Q: What is the target, and where does the binder sit?

A: The target is a bacterial lysozyme. The site spans several helices and nearby loops, including the chain's C-terminal tail. The binder is a 63-residue, three-helix miniprotein.

Q: Here is the target sequence: MKVRTAAVGISIAVLALFEGYRQIDYSDPVGIPTACFGHTETASLGTQRDLAGCENLLINDVRERQTIVLKYAKVPLNDNQLAALTSFVYNVGEGAYRDSTLLKKLNAGDYEGACKELSRWVFADGQKLRGLERRRAQEMKLCLSPPLFGP

And the starting binder: QPISFPAIFAQYATQPNTSDLKEAFRRQYREADDDDGDVGDDVIDRQFDIALRIVRRVFRLDQ

Predicted starting complex, target first:
């Protein structure tokens, strides 16, 4: 699948500006080893990474998650919508996205309804987290934003 | 419909002068984060500078 670089840049802005950076791999609230900006695939507790390594992980993860968004989307997405959903999938994973009411609404052509579904994804381990609320709000605002330089 | 800051950020990431963009991020950061009142501008600026470097790198790699 082709990567849409403008949307990758926007997704990285969402993640790097608002996701915490960790130099040493850590355990997230549910015990999953996690690196840098939230990378889990190769994380191991106690592993120290330099910033350049974290940047590489983020770029690769965002590109991969963008292809997952496009894999299941049956309607066109502008760069803002794609970037927001990529950030969402980065956080919640392919399975949750695939089975979501968000995707059902999106594929029915209900873009606004799909974007608003983001605000529901604010729980981890049964707890509403302020960090997820802030992140979903940024993603939803982006998802609803018109393309820059539109009429 | 308001324009999202991340979209603005990415649009202007390659400009040589990003001072106005950084100041806008500081304002947005402090407005959204009411439980870390003693986080200094240097911490906020570091997050901005990291994000800027990564976005610029992504756009360079696509050239």
């Amino acid at each position: 699948m082709k990567v849409r670089t403008a949307a990758v840049g926007i997704s990285i802005a969402v993640l790097a500006l608002f996701e915490g950076y960790r130099q040493i791999d850590y355990s997230d609230p549910v015990g999953i080893p996690t690196a840098c900006f939230g990378h889990t695939e190769t994380a191991s507790l106690g592993t120290q990474r330099d910033l350049a390594g974290c940047e590489n992980l983020l770029i690769n993860d965002v590109r991969e998650r963008q292809t997952i968004v496009l894999k299941y989307a049956k309607v066109p997405l502008n760069d803002n919508q794609l970037a927001a959903l990529t950030s969402f999938v980065y956080n919640v994973g392919e399975g949750a996205y695939r089975d979501s009411t968000l995707l059902k609404k999106l594929n029915a052509g209900d873009y606004e309804g799909a974007c608003k579904e983001l605000s529901r994804w604010v729980f981890a381990d049964g707890q509403k987290l302020r960090g997820l609320e802030r992140r979903r709000a940024q993603e939803m605002k982006l998802c609803l934003s018109p393309p820059l330089f539109g009429p | 419909q308001p324009i999202s800051f991340p979209a603005i950020f990415a649009q202007y990431a390659t400009q040589p002068n990003t001072s106005d963009l950084k100041e806008a991020f500081r304002r947005q950061y402090r407005e959204a984060d009411d439980d870390d009142g003693d986080v200094g501008d240097d911490v906020i600026d570091r997050q901005f500078d990291i994000a800027l470097r990564i976005v610029r790198r992504v756009f360079r790699l696509d050239q």

How are changes to it judged?

A: Each candidate is made from the best design so far and compared with it. All structures and outcomes are inferred from computer predictions, not measured.

Q: Consider Q1N, A32G, I50L and F59V together. Do they raise, lower or preserve binding?

A: They lower predicted binding, so the starting design stays. The binder's Asn1 gains a hydrogen bond to the backbone of target Leu144, and Leu50 adds target Tyr21 to its neighbours. But Val59 loses the phenylalanine's contact with target Thr5 and Gly9, Gly32 makes no lasting contact, and binder Asp35 loses its salt bridge to target Arg130. Losing the ring may matter, though no change is isolated.

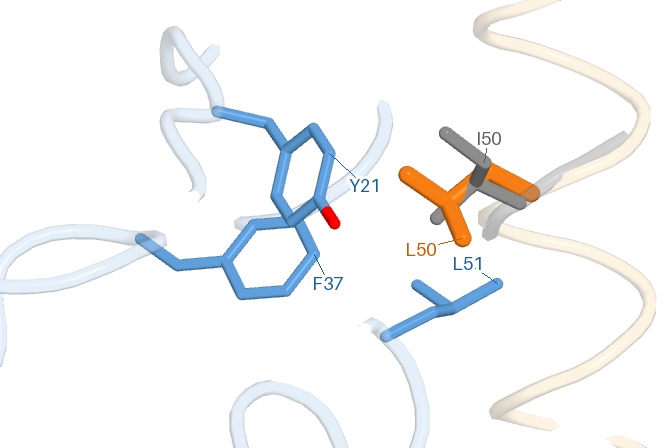
I50L beside target Tyr21, Phe37 and Leu51, with the old side chain gray, the new one orange and target residues blue. Here and below, any dashes link polar atoms that lie close in one sampled model; the text counts only contacts that most of the models share.

Q: Do A10E and A51K improve the fit to the target?

A: No, predicted binding is far worse, and no reliable pose emerges. Before the changes, binder Ala10 rests on target Ile10, and Ala51 on target Ala16 and Leu17. Long, charged side chains probably suit these close, nonpolar contacts poorly.

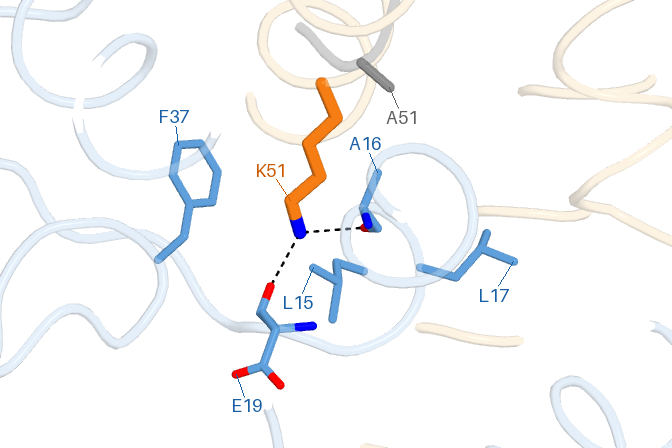
A51K with target Leu15, Ala16, Leu17, Glu19 and Phe37.

Q: Claim: the candidate with Q1L, A10L, A32Q and D35N binds about as well as the best design so far. True or false?

A: False; it is predicted to bind far worse. Binder Leu10 reaches beyond target Ile10 to Ala6 and Gly9, Leu1 touches target Leu144, and Gln32 hydrogen bonds to the backbone of target Leu17. However, neutral Asn35 gives up the salt bridge to target Arg130, and binder Pro6, Phe9 and Gln47 lose contacts with target Ala13 or Leu17. The larger leucine may disturb how the helices meet.

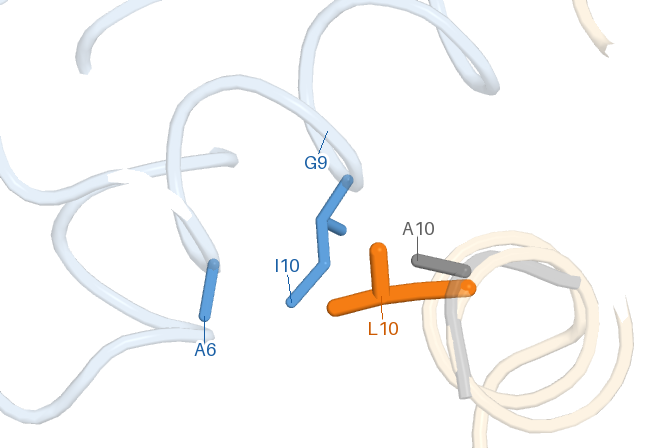
A10L with target Ala6, Gly9 and Ile10.

Q: After A10K and A51P, does binding go down?

A: Yes, it falls steeply in the prediction, leaving no trustworthy pose. Lysine brings bulk and charge to the spot facing target Ile10. Proline replaces the alanine against target Ala16 and Leu17 and could distort the binder's third helix. Either might be responsible.

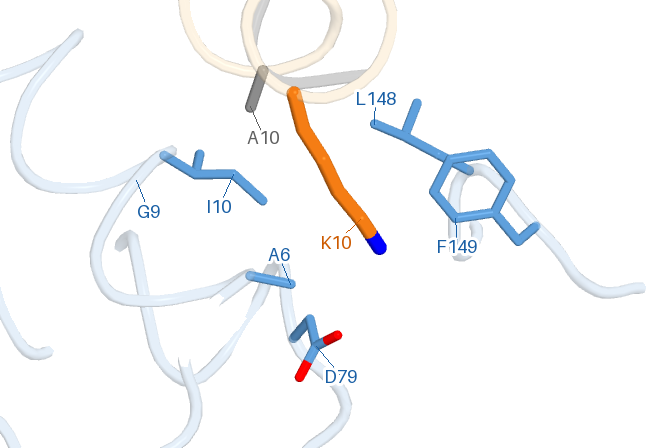
A10K with target Ala6, Gly9, Ile10, Asp79, Leu148 and Phe149.

Q: Is the candidate with S4A and Q11A better, worse or the same?

A: Better, by prediction, and both changes are carried forward. Binder Ala4 keeps the serine's contacts with target Lys141 and Leu142 and its backbone hydrogen bond to Ser145, so the hydroxyl seems dispensable. Ala11 still touches target Phe149 but leaves Leu148. Elsewhere, binder Ile3, Pro6 and Phe25 gain target Pro146, Gln138 and Ala16 respectively, while some contacts go, including Asp35's salt bridge. Small nonpolar groups may let the binder settle more comfortably.

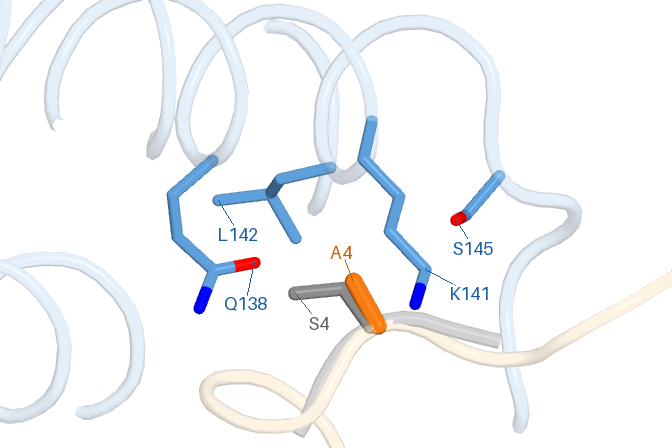
S4A with target Gln138, Lys141, Leu142 and Ser145.

Q: Consider F5Y, F25S, Q47R and D62Q. Is binding raised, lowered or preserved?

A: It is predicted to drop sharply, with no dependable pose. Binder Phe5 only grazes target Leu17, but Phe25 covers target Ala16 and Leu17, Gln47 hydrogen bonds to the backbone of target Ala16 and Glu19, and Asp62 to target Thr5. Trading the Phe25 ring for a small polar serine is one plausible cause among several.

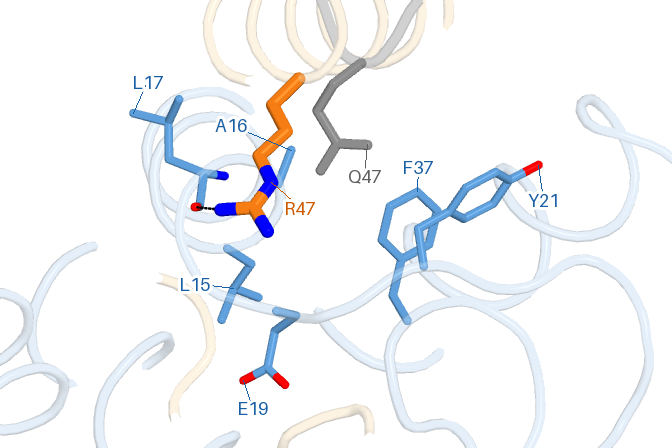
Q47R with target Leu15, Ala16, Leu17, Glu19, Tyr21 and Phe37.

Q: Do D34W and F59E make the surfaces more complementary?

A: No, modelled binding worsens. Binder Asp34 forms salt bridges with target Arg130 and Arg134, which tryptophan exchanges for contact with Gly131 and Leu132. Glu59 only brushes target Thr5, where phenylalanine covers Thr5, Ala6 and Gly9. Both the lost charge pairing and the lost ring could contribute.

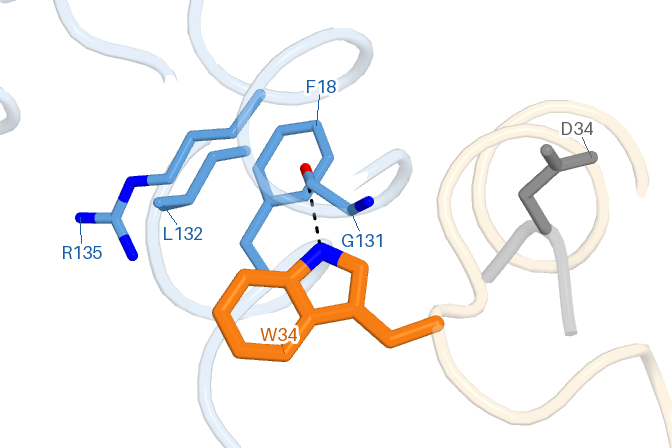
D34W with target Phe18, Gly131, Leu132 and Arg135, the old binder laid onto the new pose.

Q: Claim: I3M, F25W, R57N and F59T leave binding about equal. True or false?

A: False; predicted binding is weaker. Binder Met3 adds target Pro147 to its contacts, and Trp25 keeps target Ala16 and Leu17. But Asn57 loses the arginine's salt bridge to target Glu55 and hydrogen bond to Asn56, and Thr59 scarcely reaches target Thr5. Again, a setback accompanies removal of Phe59.

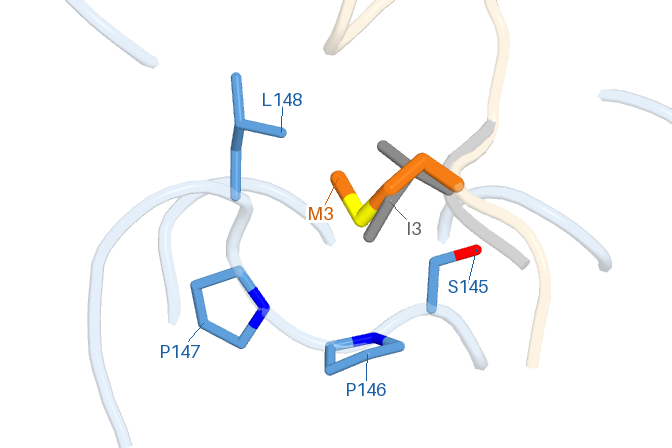
I3M with target Ser145, Pro146, Pro147 and Leu148.

Q: With Q47Y and F59H, does binding decline?

A: Yes, it is computed to decline. Binder Tyr47 leans on target Tyr21 but lacks the glutamine's hydrogen bonds to the target backbone. His59 makes only glancing contact with target Thr5, suggesting that a smaller, more polar ring is a poor substitute for phenylalanine.

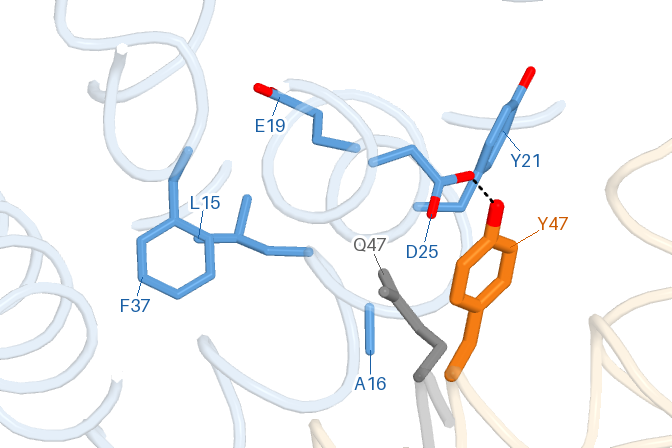
Q47Y with target Leu15, Ala16, Glu19, Tyr21, Asp25 and Phe37.

Q: Is Q47V alone better, worse or the same?

A: About the same in the prediction, so it is not kept. Binder Val47 sits against target Ala16 and Gly20, without the glutamine's hydrogen bonds. Those bonds therefore appear replaceable. This points toward His59 in the previous candidate, although tyrosine's bulk could also have a cost.

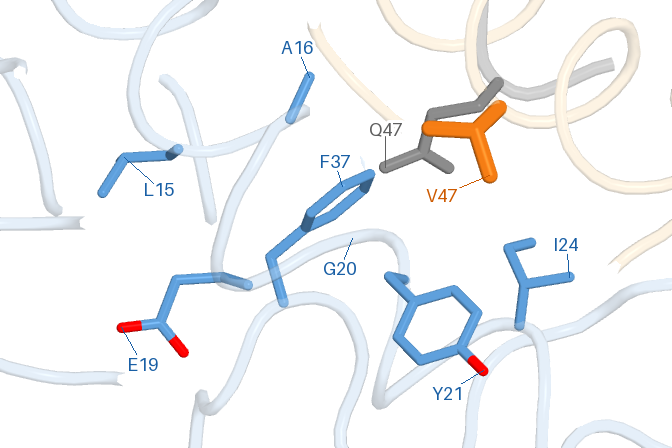
Q47V with target Leu15, Ala16, Glu19, Gly20, Tyr21, Ile24 and Phe37.

Q: Consider Q1S and A11V. Do they strengthen, weaken or preserve binding?

A: They roughly preserve predicted binding, and neither is adopted. Binder Ser1 lets go of target Pro146, while Val11 touches target Leu148 instead of Phe149. One nonpolar contact replaces another, and the binder's first residue seems to contribute little.

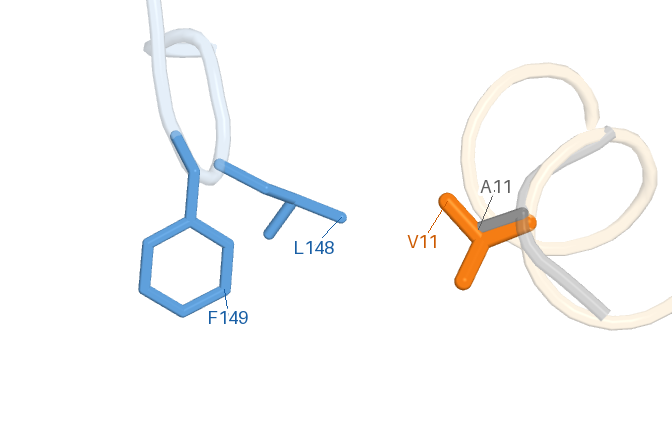
A11V with target Leu148 and Phe149.

Q: Do A7K, A32V, F59A and D62Y improve complementarity?

A: No, predicted binding is much worse, and the binder shifts position. Its Lys7 hydrogen bonds to target Asn80, Tyr62 bonds to target Arg63 in place of Thr5, and Val32 moves from target Phe18 to Glu133 and Arg134. Ala59 loses the ring's contacts, and binder Ala4 loses its backbone bond to target Ser145. New hydrogen bonds apparently do not offset the disruption.

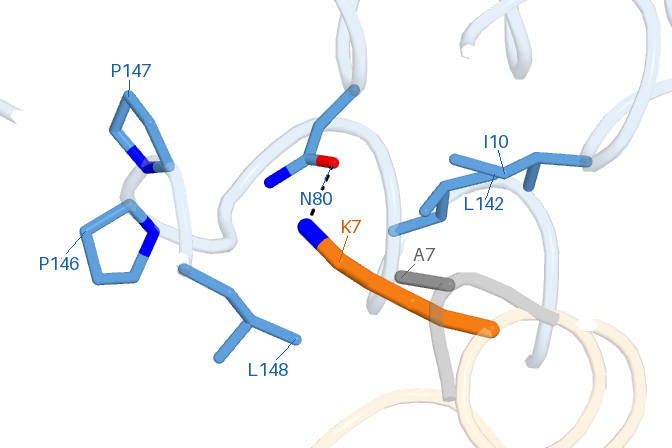
A7K with target Ile10, Asn80, Leu142, Pro146, Pro147 and Leu148.

Q: Claim: I50L alone binds about as well as the best design so far. True or false?

A: True, the predictions are about equal, and isoleucine stays. Either binder side chain nestles against target Tyr21, Phe37 and Leu51, so this hydrophobic patch seems to accept both shapes. The first candidate's decline therefore probably comes from its other changes.

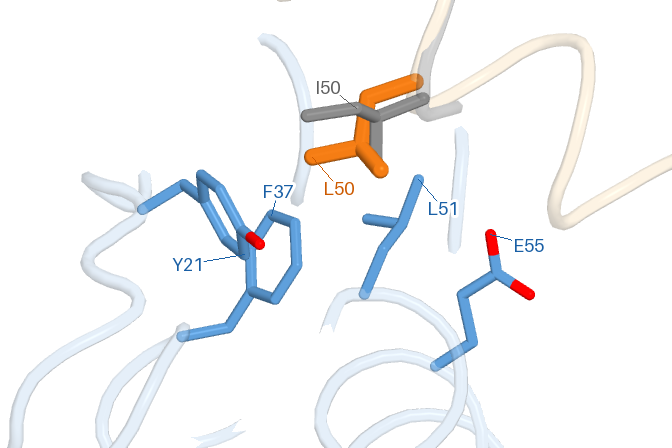
I50L with target Tyr21, Phe37, Leu51 and Glu55.

Q: After D33Q, does binding go down?

A: No, it is predicted to go up, and the change is kept. Binder Asp33 has no persistent target contact, whereas Gln33 hydrogen bonds to the backbone of target Leu17. Glutamine is longer and can donate a hydrogen bond, which aspartate's carboxylate cannot. Neighbouring Ala32 gains contact with target Leu17 and a backbone bond to Arg134, although binder Gln28 loses its bond to target Gln138. Here a single change earns the credit.

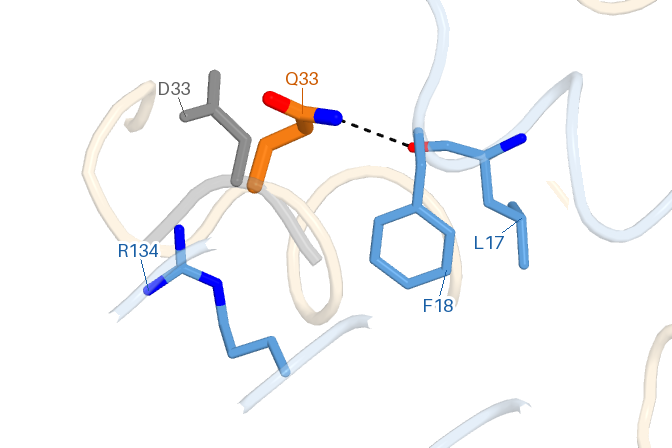
D33Q with target Leu17, Phe18 and Arg134.

Q: Is the candidate with I3H and P6Y better, worse or the same?

A: Worse, as predicted binding goes. Binder His3 bonds to the backbone of target Pro146. Tyr6 keeps the proline's contacts, adds target Leu17 and Leu142, and hydrogen bonds to Gln138. Yet binder Pro2 and Ala4 lose their backbone bonds to target Ser145, and Ala4 leaves Lys141. The larger ring may crowd the start of the first helix, but the contacts do not settle the cause.

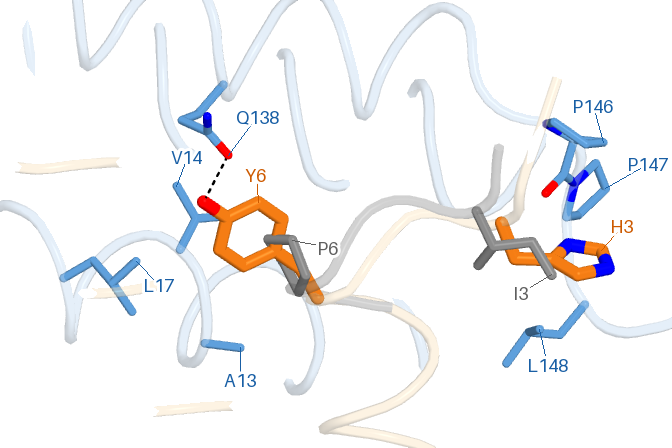
P6Y and I3H with target Ala13, Val14, Leu17, Gln138, Pro146, Pro147 and Leu148.

Q: Consider I3T, Q28E, Y29W and R57E. Do they raise, lower or preserve binding?

A: They raise predicted binding, and all are carried forward. Binder Thr3 keeps contact with target Leu148 and adds hydrogen bonds to Asn80 and the Pro146 backbone, plausibly helping. Trp29 rests on target Leu17 as tyrosine does, while Glu28 only skims it. Glu57 retains target Ile59 but loses the bonds to Glu55 and Asn56. The backbone bonds to target Ser145 also vanish, so their loss alone is unlikely to explain the previous setback. No change can be credited individually.

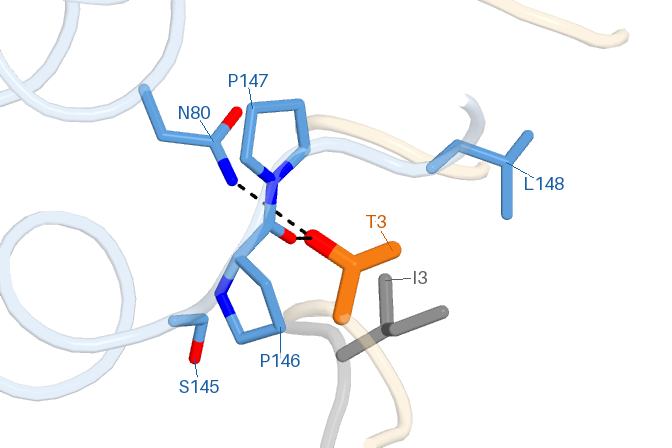
I3T with target Asn80, Ser145, Pro146, Pro147 and Leu148.

Q: Which design is best overall?

A: That last candidate, predicted to bind far better than the start, with a confidently modelled interface. It carries I3T, S4A, Q11A, Q28E, Y29W, D33Q and R57E.

Its sequence is: QPTAFPAIFAAYATQPNTSDLKEAFRREWREAQDDDGDVGDDVIDRQFDIALRIVREVFRLDQ

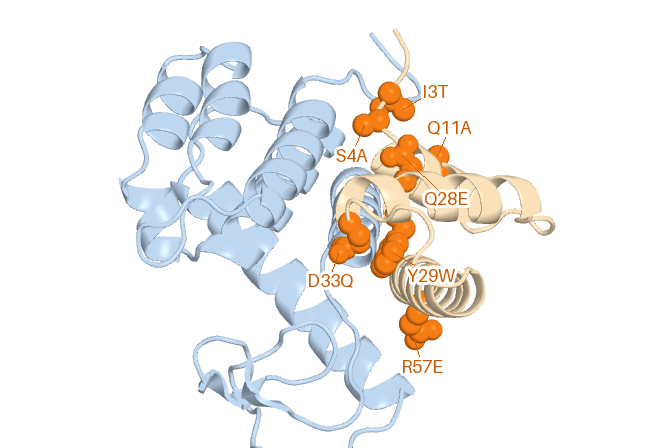
The whole final complex, with the target pale blue, the binder pale orange and side chains that differ from the start as orange spheres.

Q: What does this target want from a binder?

A: The predictions favor nonpolar cover along the target's first helix. Binder Pro6, Phe9 and Ala10 meet the stretch from target Gly9 to Val14, while aromatic residues at 5, 25 and 29 gather around target Leu17. On the binder's third helix, isoleucine or leucine at 50, with Ile54, Val55 and Val58, covers the surface that includes target Val8, Ile12, Phe37 and Ile59. Phe59 looks worth keeping: every replacement comes with weaker predicted binding, though always alongside other changes.

Around this core, the predictions favor polar groups that reach a partner, most clearly Gln33 at the target Leu17 backbone, and possibly Thr3 at target Asn80. Binder Arg53 pairs with target Glu55, and Asp62 with target Thr5. Small nonpolar residues suit binder positions 4 and 11, while 1 and 47 allow some variation.

The predictions count against candidates with bulk or charge at binder position 10, lysine or proline at 51, serine at 25, tyrosine at 6 or tryptophan at 34, though none of these is tested alone. Above all, they favor preserving the close nonpolar fit over adding contacts at its expense.